# Side-chain substitutions in a nanobody designed against NapD

Target, the bacterial chaperone NapD: MPISGLVITFASQVEEHSAAIESLHEVPEIEIGNASGSKLAIVVDSADKRRDQQIWNMVRELPGVIDLAVAMVAFDEDNETAERESIRNLE

Starting nanobody, numbered sequentially along the chain: QVQLQESGGGLVQPGGSLRLSCAASGFTFVPYAMYWVRQAPGEGREWVSVIRVRSGRTYYADSVKGRFTIARDNVKNTLYLLMDSLKSDDTAVYYCAALAVSEEDFQWRDHWGQGTQVTVSS

Backbone model:
């Protein structure tokens, strides 16, 4: 079960993008975290890498989103061992 | 300043039990998750257990399921790992870690303790 931390950057303050926030709430794999100015931290806790990519692409296309930084912290219950990805390799 | 400090490691016989503690302080943004990682001599790091801070949901590596329990005391801001039925394969340095957004740059970062040694030997 991969877990990824994402930081969304909106074109303006997060509070001005309620439609996008509502869309995020509709995705069960997403947990919305803290906001600061135009940036919103979220976590994606999905079943696999293909689903992660689908969610990341959907977030990138939300109205008002101008950037998405991705950090991976993978905890895979289906694998016996999992290597952590470096948080410094954000996209 | 974020600080994570582990304690409770030591020497124990096979079949024994230990409780590790990790005192956490200095987080501006509440961690999303806290977890234990171990590293045996000559090996890479292996995740052991994760707790989601907000929901309390827990996850375990297959190698420790049924033997280890992760728990967090919200009042003391302390993470625990209760280890039962210890085996020689559990010998490792155990690190406490937390995933949180950093105040400095508003980015996800892993924060790490210094580790505590657990040795299981007859």
């Amino acid at each position: 079960m991969p877990i990824s931390g994402l930081v969304i950057t909106f074109a303006s303050q997060v509070e001005e993008h309620s439609a996008a926030i509502e869309s995020l709430h509709e995705v069960p794999e997403i947990e919305i975290g803290n906001a600061s100015g135009s940036k919103l931290a979220i976590v994606v806790d999905s079943a696999d890498k293909r689903r992660d990519q689908q969610i990341w692409n959907m977030v990138r296309e939300l109205p008002g989103v101008i950037d998405l930084a991705v950090a991976m912290v993978a905890f895979d219950e289906d694998n016996e061992t999992a290597e952590r990805e470096s948080i410094r390799n954000l996209e | 300043q974020v600080q994570l400090q582990e304690s409770g490691g030591g020497l124990v016989q096979p079949g024994g039990s230990l409780r590790l503690s990790c005192a956490a302080s200095g987080f501006t943004f509440v961690p999303y998750a806290m977890y234990w990682v171990r590293q045996a001599p000559g090996e890479g790091r292996e995740w052991v257990s994760v707790i989601r801070v907000r929901s309390g949901r827990t996850y375990y590596a297959d190698s420790v399921k049924g033997r280890f329990t992760i728990a967090r005391d919200n009042v003391k801001n302390t993470l625990y790992l209760l280890m039962d039925s210890l085996k020689s394969d559990d010998t490792a340095v155990y690190y406490c870690a937390a995933l949180a957004v950093s105040e400095e740059d508003f980015q996800w970062r892993d924060h790490w303790g210094q580790g505590t040694q657990v040795t299981v030997s007859s």

All structures and binding effects here are computed, and confirming them would take experiments.

## Mutant 1

Q: How does Gln107Lys + Trp108Leu in CDR3 affect the starting nanobody, our initial template?

A: Predicted binding is reduced, so the template stands. Trp108 lies against NapD's Gly5, Leu6, Ala41, Val43 and Ala71 and hydrogen-bonds to the Leu6 backbone, while Gln107 only grazes the target. Leucine's side chain cannot make that bond, but the mutant cannot be placed reliably, and neither substitution is isolated.

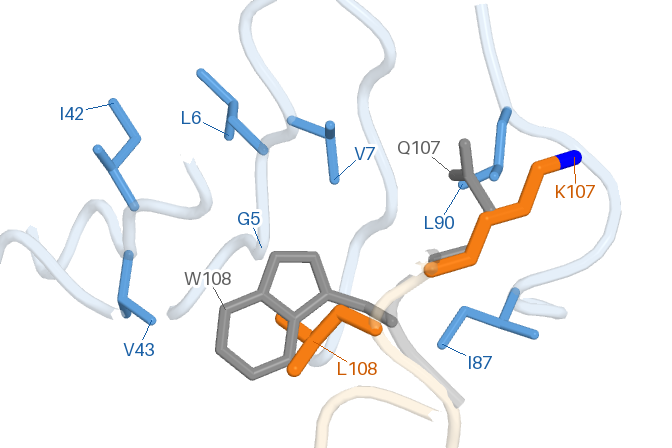
Gln107Lys + Trp108Leu overlaid on the template's pose near target Gly5, Leu6 and Val43, with old side chains gray, new ones orange and target residues blue. Each close-up shows one of several predicted models, with close polar atoms joined by dashes; the text goes by what most predictions agree on, which may be fewer bonds.

## Mutant 2

Q: What follows from Phe29Leu + Tyr35Ile in CDR1?

A: Predicted binding is essentially unchanged, and the template stays. Position 29 loses target Asn34, while Ile35 still meets target Phe75. The nanobody shifts: its Val37 replaces Val50 against Phe75, and its Tyr32 gains a hydrogen bond to Asn34. Gains and losses may cancel.

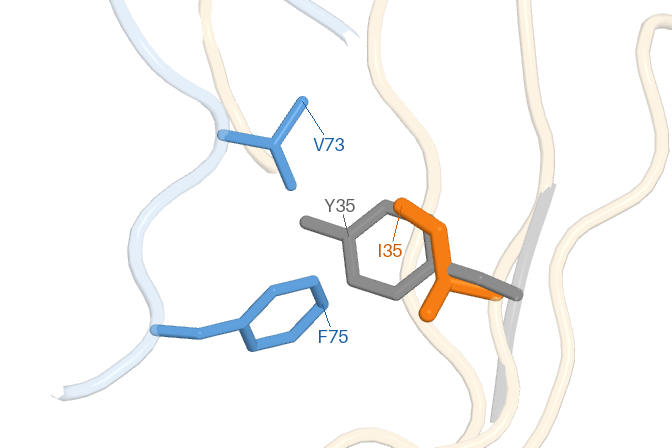
Tyr35Ile near target Val73 and Phe75, with the old binder overlaid on the new pose.

## Mutant 3

Q: What does Ala33Ile + Asp110Glu, spanning CDR1 and CDR3, do?

A: Predicted binding is greatly improved, making this the template. Ile33 reaches target Ile3, which alanine does not, and binder Tyr32 and Tyr59 gain hydrogen bonds to target Asn34 and Asp45, respectively. Position 110 loses its salt bridge to target Arg84. The added hydrophobic packing is a plausible cause, though the substitutions are not separated.

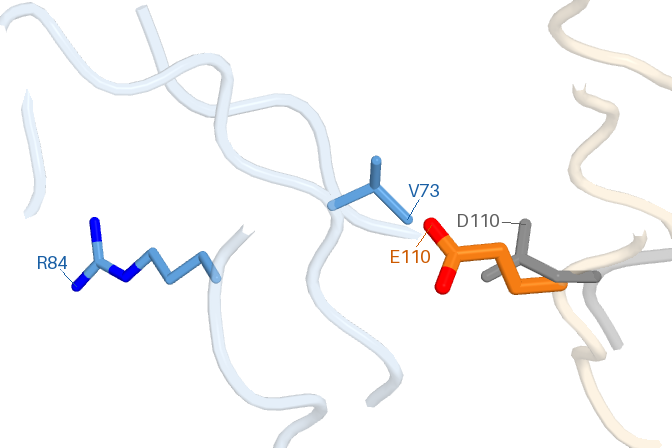
Asp110Glu beside target Val73 and Arg84.

## Mutant 4

Q: How does Arg54His + Phe106Tyr, in CDR2 and CDR3, fare?

A: It is expected to reduce affinity sharply and is dropped. In the template, Arg54 contacts target Glu31 and Asn34, and Phe106 nestles among target Val7, Asn34, Ala35, Ser36, Lys39, Leu40 and Ala41. An added hydroxyl might crowd that site, or histidine might lack arginine's reach, but no dependable pose emerges to decide.

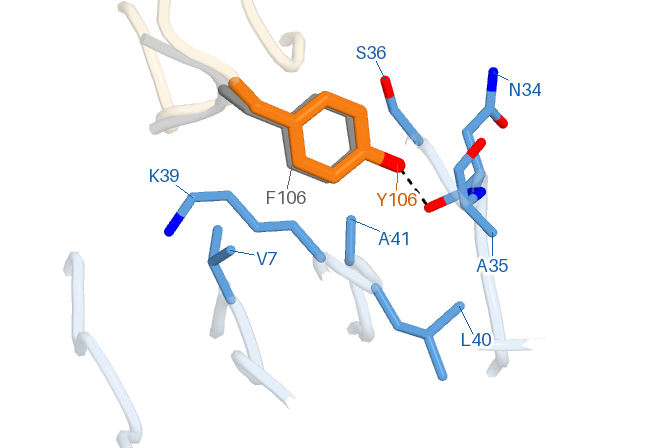
Phe106Tyr among target Val7, Ser36, Lys39 and Ala41.

## Mutant 5

Q: What happens with Trp108Tyr in CDR3?

A: Predicted binding is about the same, and tryptophan is retained. Tyrosine still covers target Gly5, Leu6 and Ala71, trades Val43 for Val7 and Ala41, and hydrogen-bonds to the backbone of Ile42 instead of Leu6. Either ring, carrying a hydrogen-bond donor, seems to suit these strands.

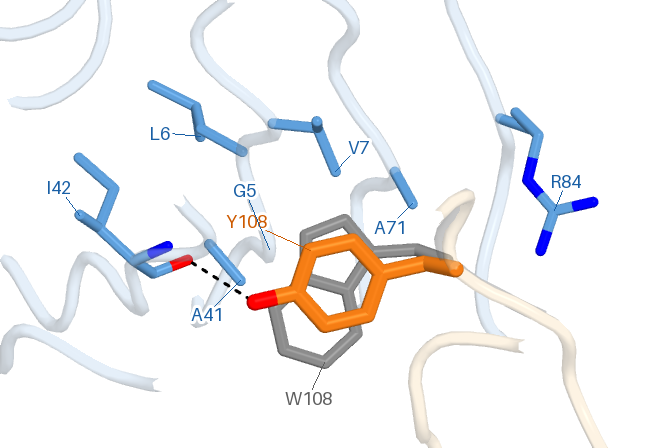
Trp108Tyr with target Gly5, Leu6, Ile42 and Ala71.

## Mutant 6

Q: What is the effect of Val30Gly in CDR1?

A: It is expected to enhance affinity and joins the template. Valine has no stable contact, and glycine only brushes target Asn34. Elsewhere, binder Arg54 gains a hydrogen bond to the target's Ile32 backbone, and the Trp108 backbone gains one to target Arg84, although Phe106 leaves Asn34. Glycine may help indirectly by letting the loop settle differently.

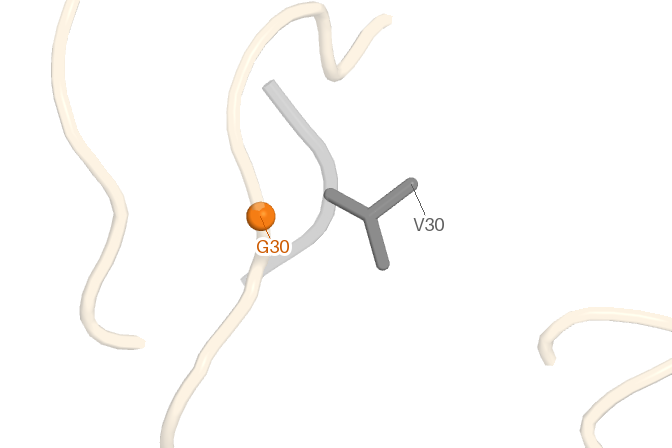
Val30Gly, with no target residue near enough to be drawn.

## Mutant 7

Q: How does Trp108Val in CDR3 compare with the template?

A: Predicted binding is greatly reduced, so Trp108 remains. Valine keeps target Gly5 and Ala71 but gives up packing against Leu6 and Val43, along with the hydrogen bonds to Leu6 and Arg84. A small branched side chain apparently cannot cover this surface as an aromatic ring does.

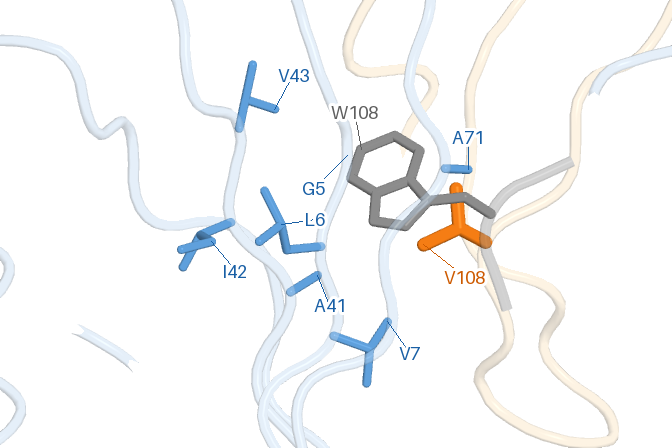
Trp108Val facing target Gly5, Leu6, Val43 and Ala71.

## Mutant 8

Q: What comes of Tyr35Trp + Tyr59Met, in CDR1 and CDR2?

A: The pair is expected to reduce affinity and is not kept. Trp35 preserves contact with target Phe75. Met59 holds target Met1 but loses Ile3 and, lacking a hydroxyl, the hydrogen bond to Asp45. The bond from binder Trp108 to target Arg84 also goes. These losses could be responsible, as could the bulk of Trp35.

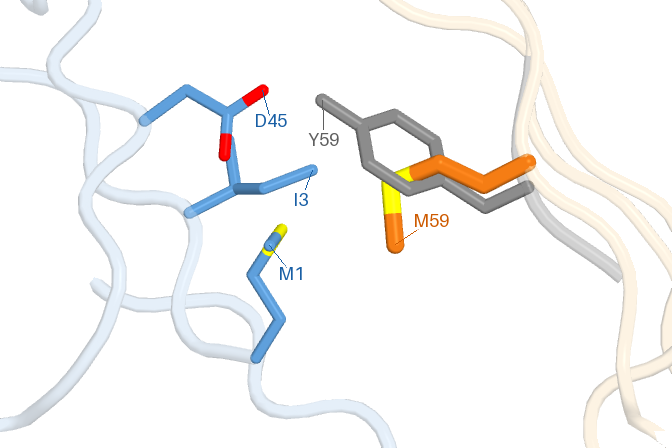
Tyr59Met next to target Met1, Ile3 and Asp45.

## Mutant 9

Q: What does Tyr32Phe in CDR1 do?

A: Predicted binding is reduced, and tyrosine stays. The ring still rests on target Gly33 and Val43, but the hydrogen bonds to the side chain and backbone of Asn34 disappear. Since only the hydroxyl is removed, its bonding probably matters here.

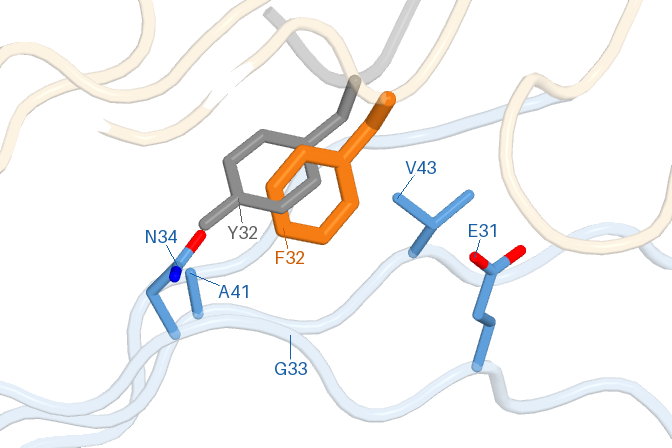
Tyr32Phe alongside target Gly33, Asn34 and Val43.

## Mutant 10

Q: How does the template respond to Ile33Val in CDR1?

A: Predicted binding is effectively unchanged, and Ile33 is kept. Valine still touches target Ile3, suggesting that either branched hydrophobic side chain serves. Binder Arg52, Arg54 and Tyr59 lose some contact with the target at no evident cost.

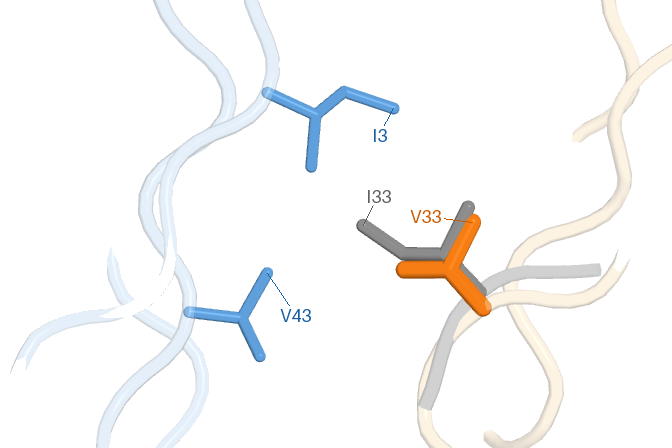
Ile33Val near target Ile3 and Val43.

## Mutant 11

Q: What results from Phe29Met + Val50Thr, in CDR1 and CDR2?

A: Predicted binding is reduced, leaving the template as it is. Met29 and Thr50 retain their respective target partners, Asn34 and Phe75, although polar threonine may suit a phenyl ring less well. Elsewhere, binder Leu99 loses target Val73, and Arg54 exchanges its hydrogen bond to Asn34 for a salt bridge with target Glu31. Neither substitution can be singled out.

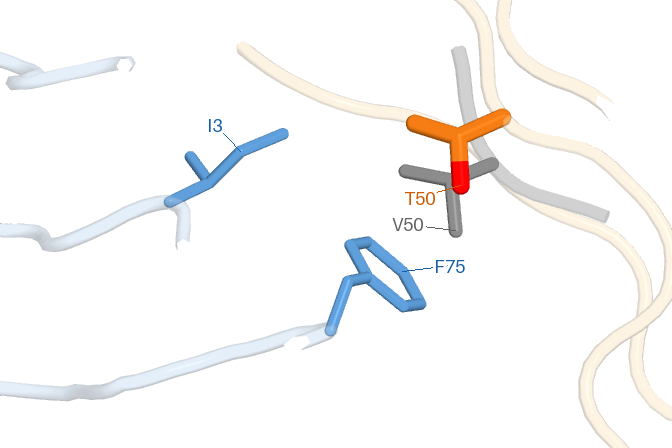
Val50Thr with target Ile3 and Phe75.

## Mutant 12

Q: How does Phe106His + Trp108Arg in CDR3 fare?

A: A large reduction in affinity is expected, and both substitutions are discarded. The original rings cover a largely nonpolar surface including target Leu6, Val7, Ala41 and Val43. Polar or charged replacements probably match it poorly, but the model gives no trustworthy placement from which to read new contacts.

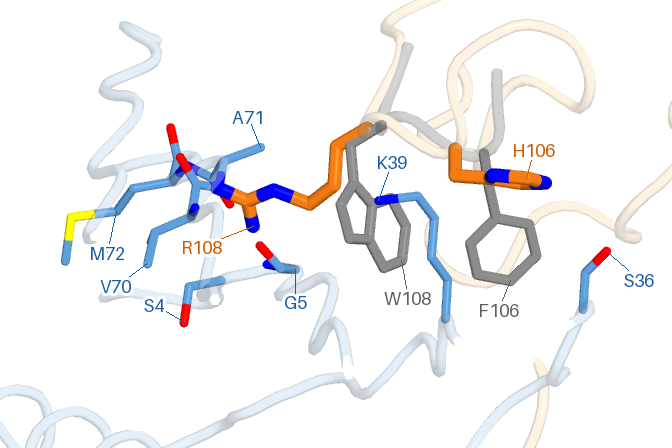
Phe106His + Trp108Arg overlaid on the template's pose near target Gly5, Ser36, Lys39 and Ala71.

## Mutant 13

Q: What happens with Arg54His + Trp108Leu, in CDR2 and CDR3?

A: Predicted binding is greatly reduced, and the template holds. His54 still meets target Glu31 but lacks arginine's hydrogen bonds to Ile32 and Asn34. Leu108 stays on the target strands without bonding to Leu6 or Arg84, and the nanobody moves. Lost hydrogen bonds at either position may contribute.

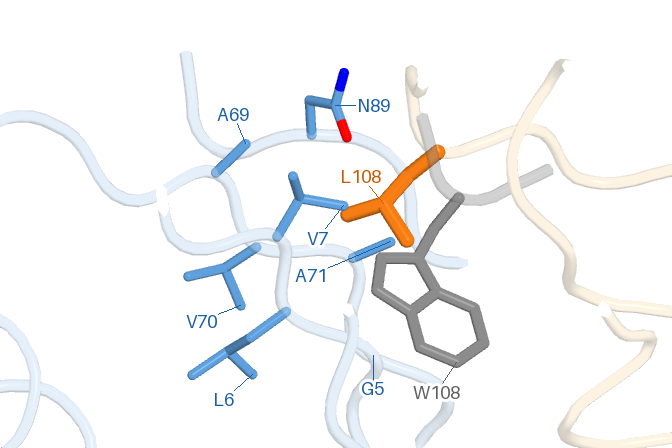
Trp108Leu beside target Gly5, Leu6, Val7, Val70 and Ala71.

## Mutant 14

Q: What is the effect of Tyr35Phe + Glu110Arg, in CDR1 and CDR3?

A: Predicted binding is improved, and this mutant becomes the template. Glu110 only skims target Arg84, whereas Arg110, in a shifted pose, lies along target Ile87 and Leu90 and hydrogen-bonds to the Ile87 backbone. Phe35 keeps target Phe75 and adds Ile87. Together they may engage NapD's C-terminal helix well enough to outweigh Trp108's lost bond to Arg84.

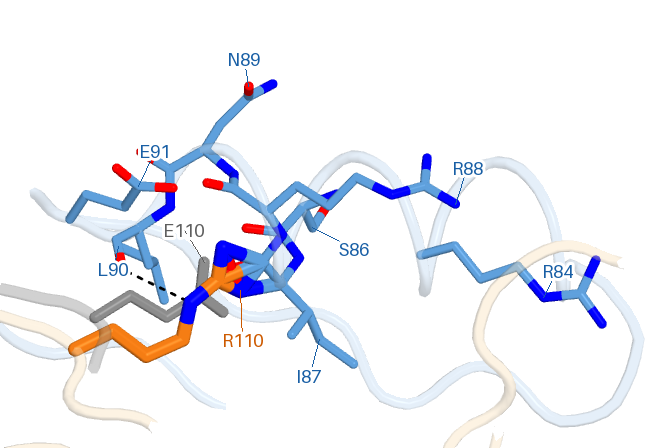
Glu110Arg near target Arg84, Ile87 and Leu90.

## Mutant 15

Q: What follows from Phe35Tyr + Arg54Lys, in CDR1 and CDR2?

A: Predicted binding is roughly unchanged, so neither is adopted. Tyr35 has no lasting contact with target Phe75 or Ile87. Lys54 loses target Asn34 but retains Glu31 and the hydrogen bond to the Ile32 backbone. Another long, positive side chain seems acceptable here, and the packing at position 35 may be dispensable.

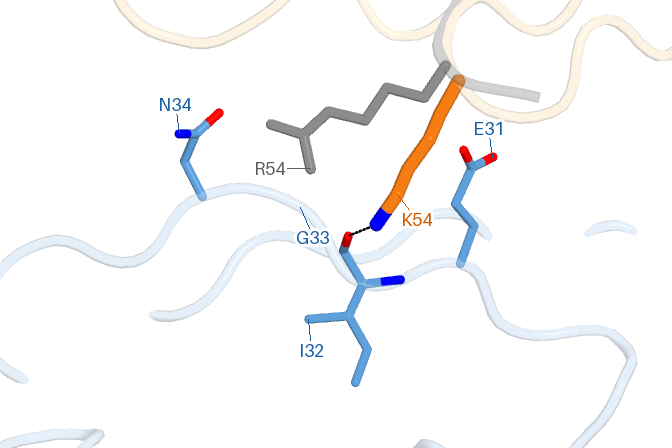
Arg54Lys facing target Glu31, Ile32 and Asn34.

## Mutant 16

Q: What does Phe29Leu in CDR1 do on its own?

A: It is expected to reduce affinity, so Phe29 remains. Both side chains lie against target Asn34, and the contacts do not explain the decline. The same substitution is tolerated alongside Tyr35Ile in mutant 2, so its effect may depend on context.

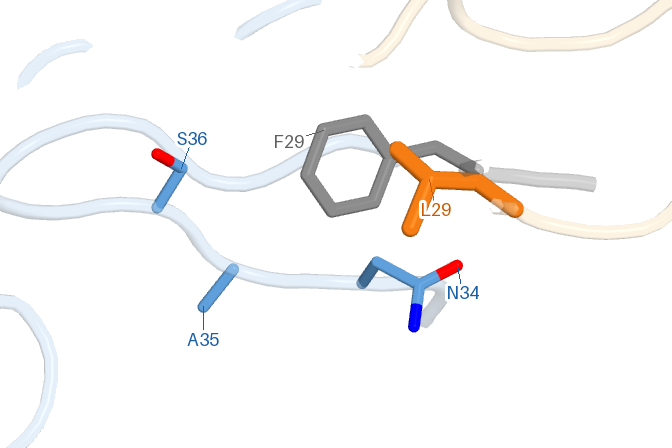
Phe29Leu by target Asn34, Ala35 and Ser36.

## Mutant 17

Q: How does Arg109His in CDR3 compare with the template?

A: Predicted binding is reduced, and arginine stays. Arg109 only grazes target Glu91, and histidine is similarly marginal at target Met72. Such faint contacts leave the result unexplained.

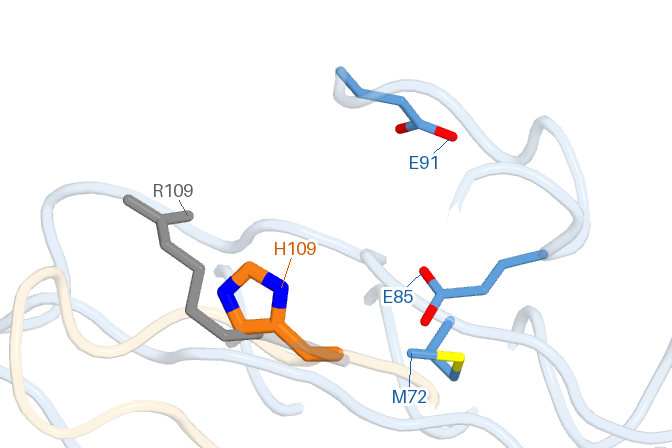
Arg109His with target Met72, Glu85 and Glu91.

## What the predictions favor

Mutant 14 is the best design overall, with predicted binding greatly improved over the start. It carries Val30Gly + Ala33Ile + Tyr35Phe + Asp110Arg.

Its sequence: QVQLQESGGGLVQPGGSLRLSCAASGFTFGPYIMFWVRQAPGEGREWVSVIRVRSGRTYYADSVKGRFTIARDNVKNTLYLLMDSLKSDDTAVYYCAALAVSEEDFQWRRHWGQGTQVTVSS

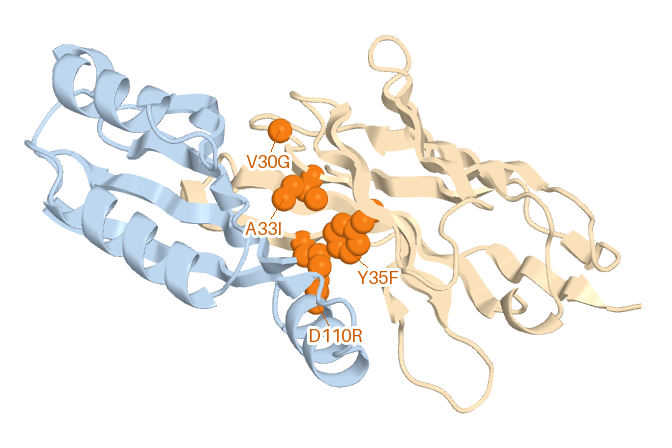
The final complex, with NapD pale blue, the nanobody pale orange and side chains that differ from the start as orange spheres.

The predictions favor aromatic CDR3 residues on NapD's strands: Phe106, and tryptophan or tyrosine at 108, where a ring both packs and hydrogen-bonds to the target backbone. In CDR1 they favor Phe29 and the Tyr32 hydroxyl at target Asn34, glycine at 30, and isoleucine or valine at 33 against target Ile3. Arginine is also preferred to histidine at binder position 109.

Paired substitutions give less direct support to arginine or lysine at 54 near target Glu31, Tyr59 at target Asp45, Val50 at target Phe75, and Phe35 with Arg110 around target Ile87.

The clearest things to avoid are valine at 108 and removal of the Tyr32 hydroxyl. Leucine or arginine at 108, tyrosine or histidine at 106, and histidine at 54 also accompany reduced predicted binding, though each is seen only in combination.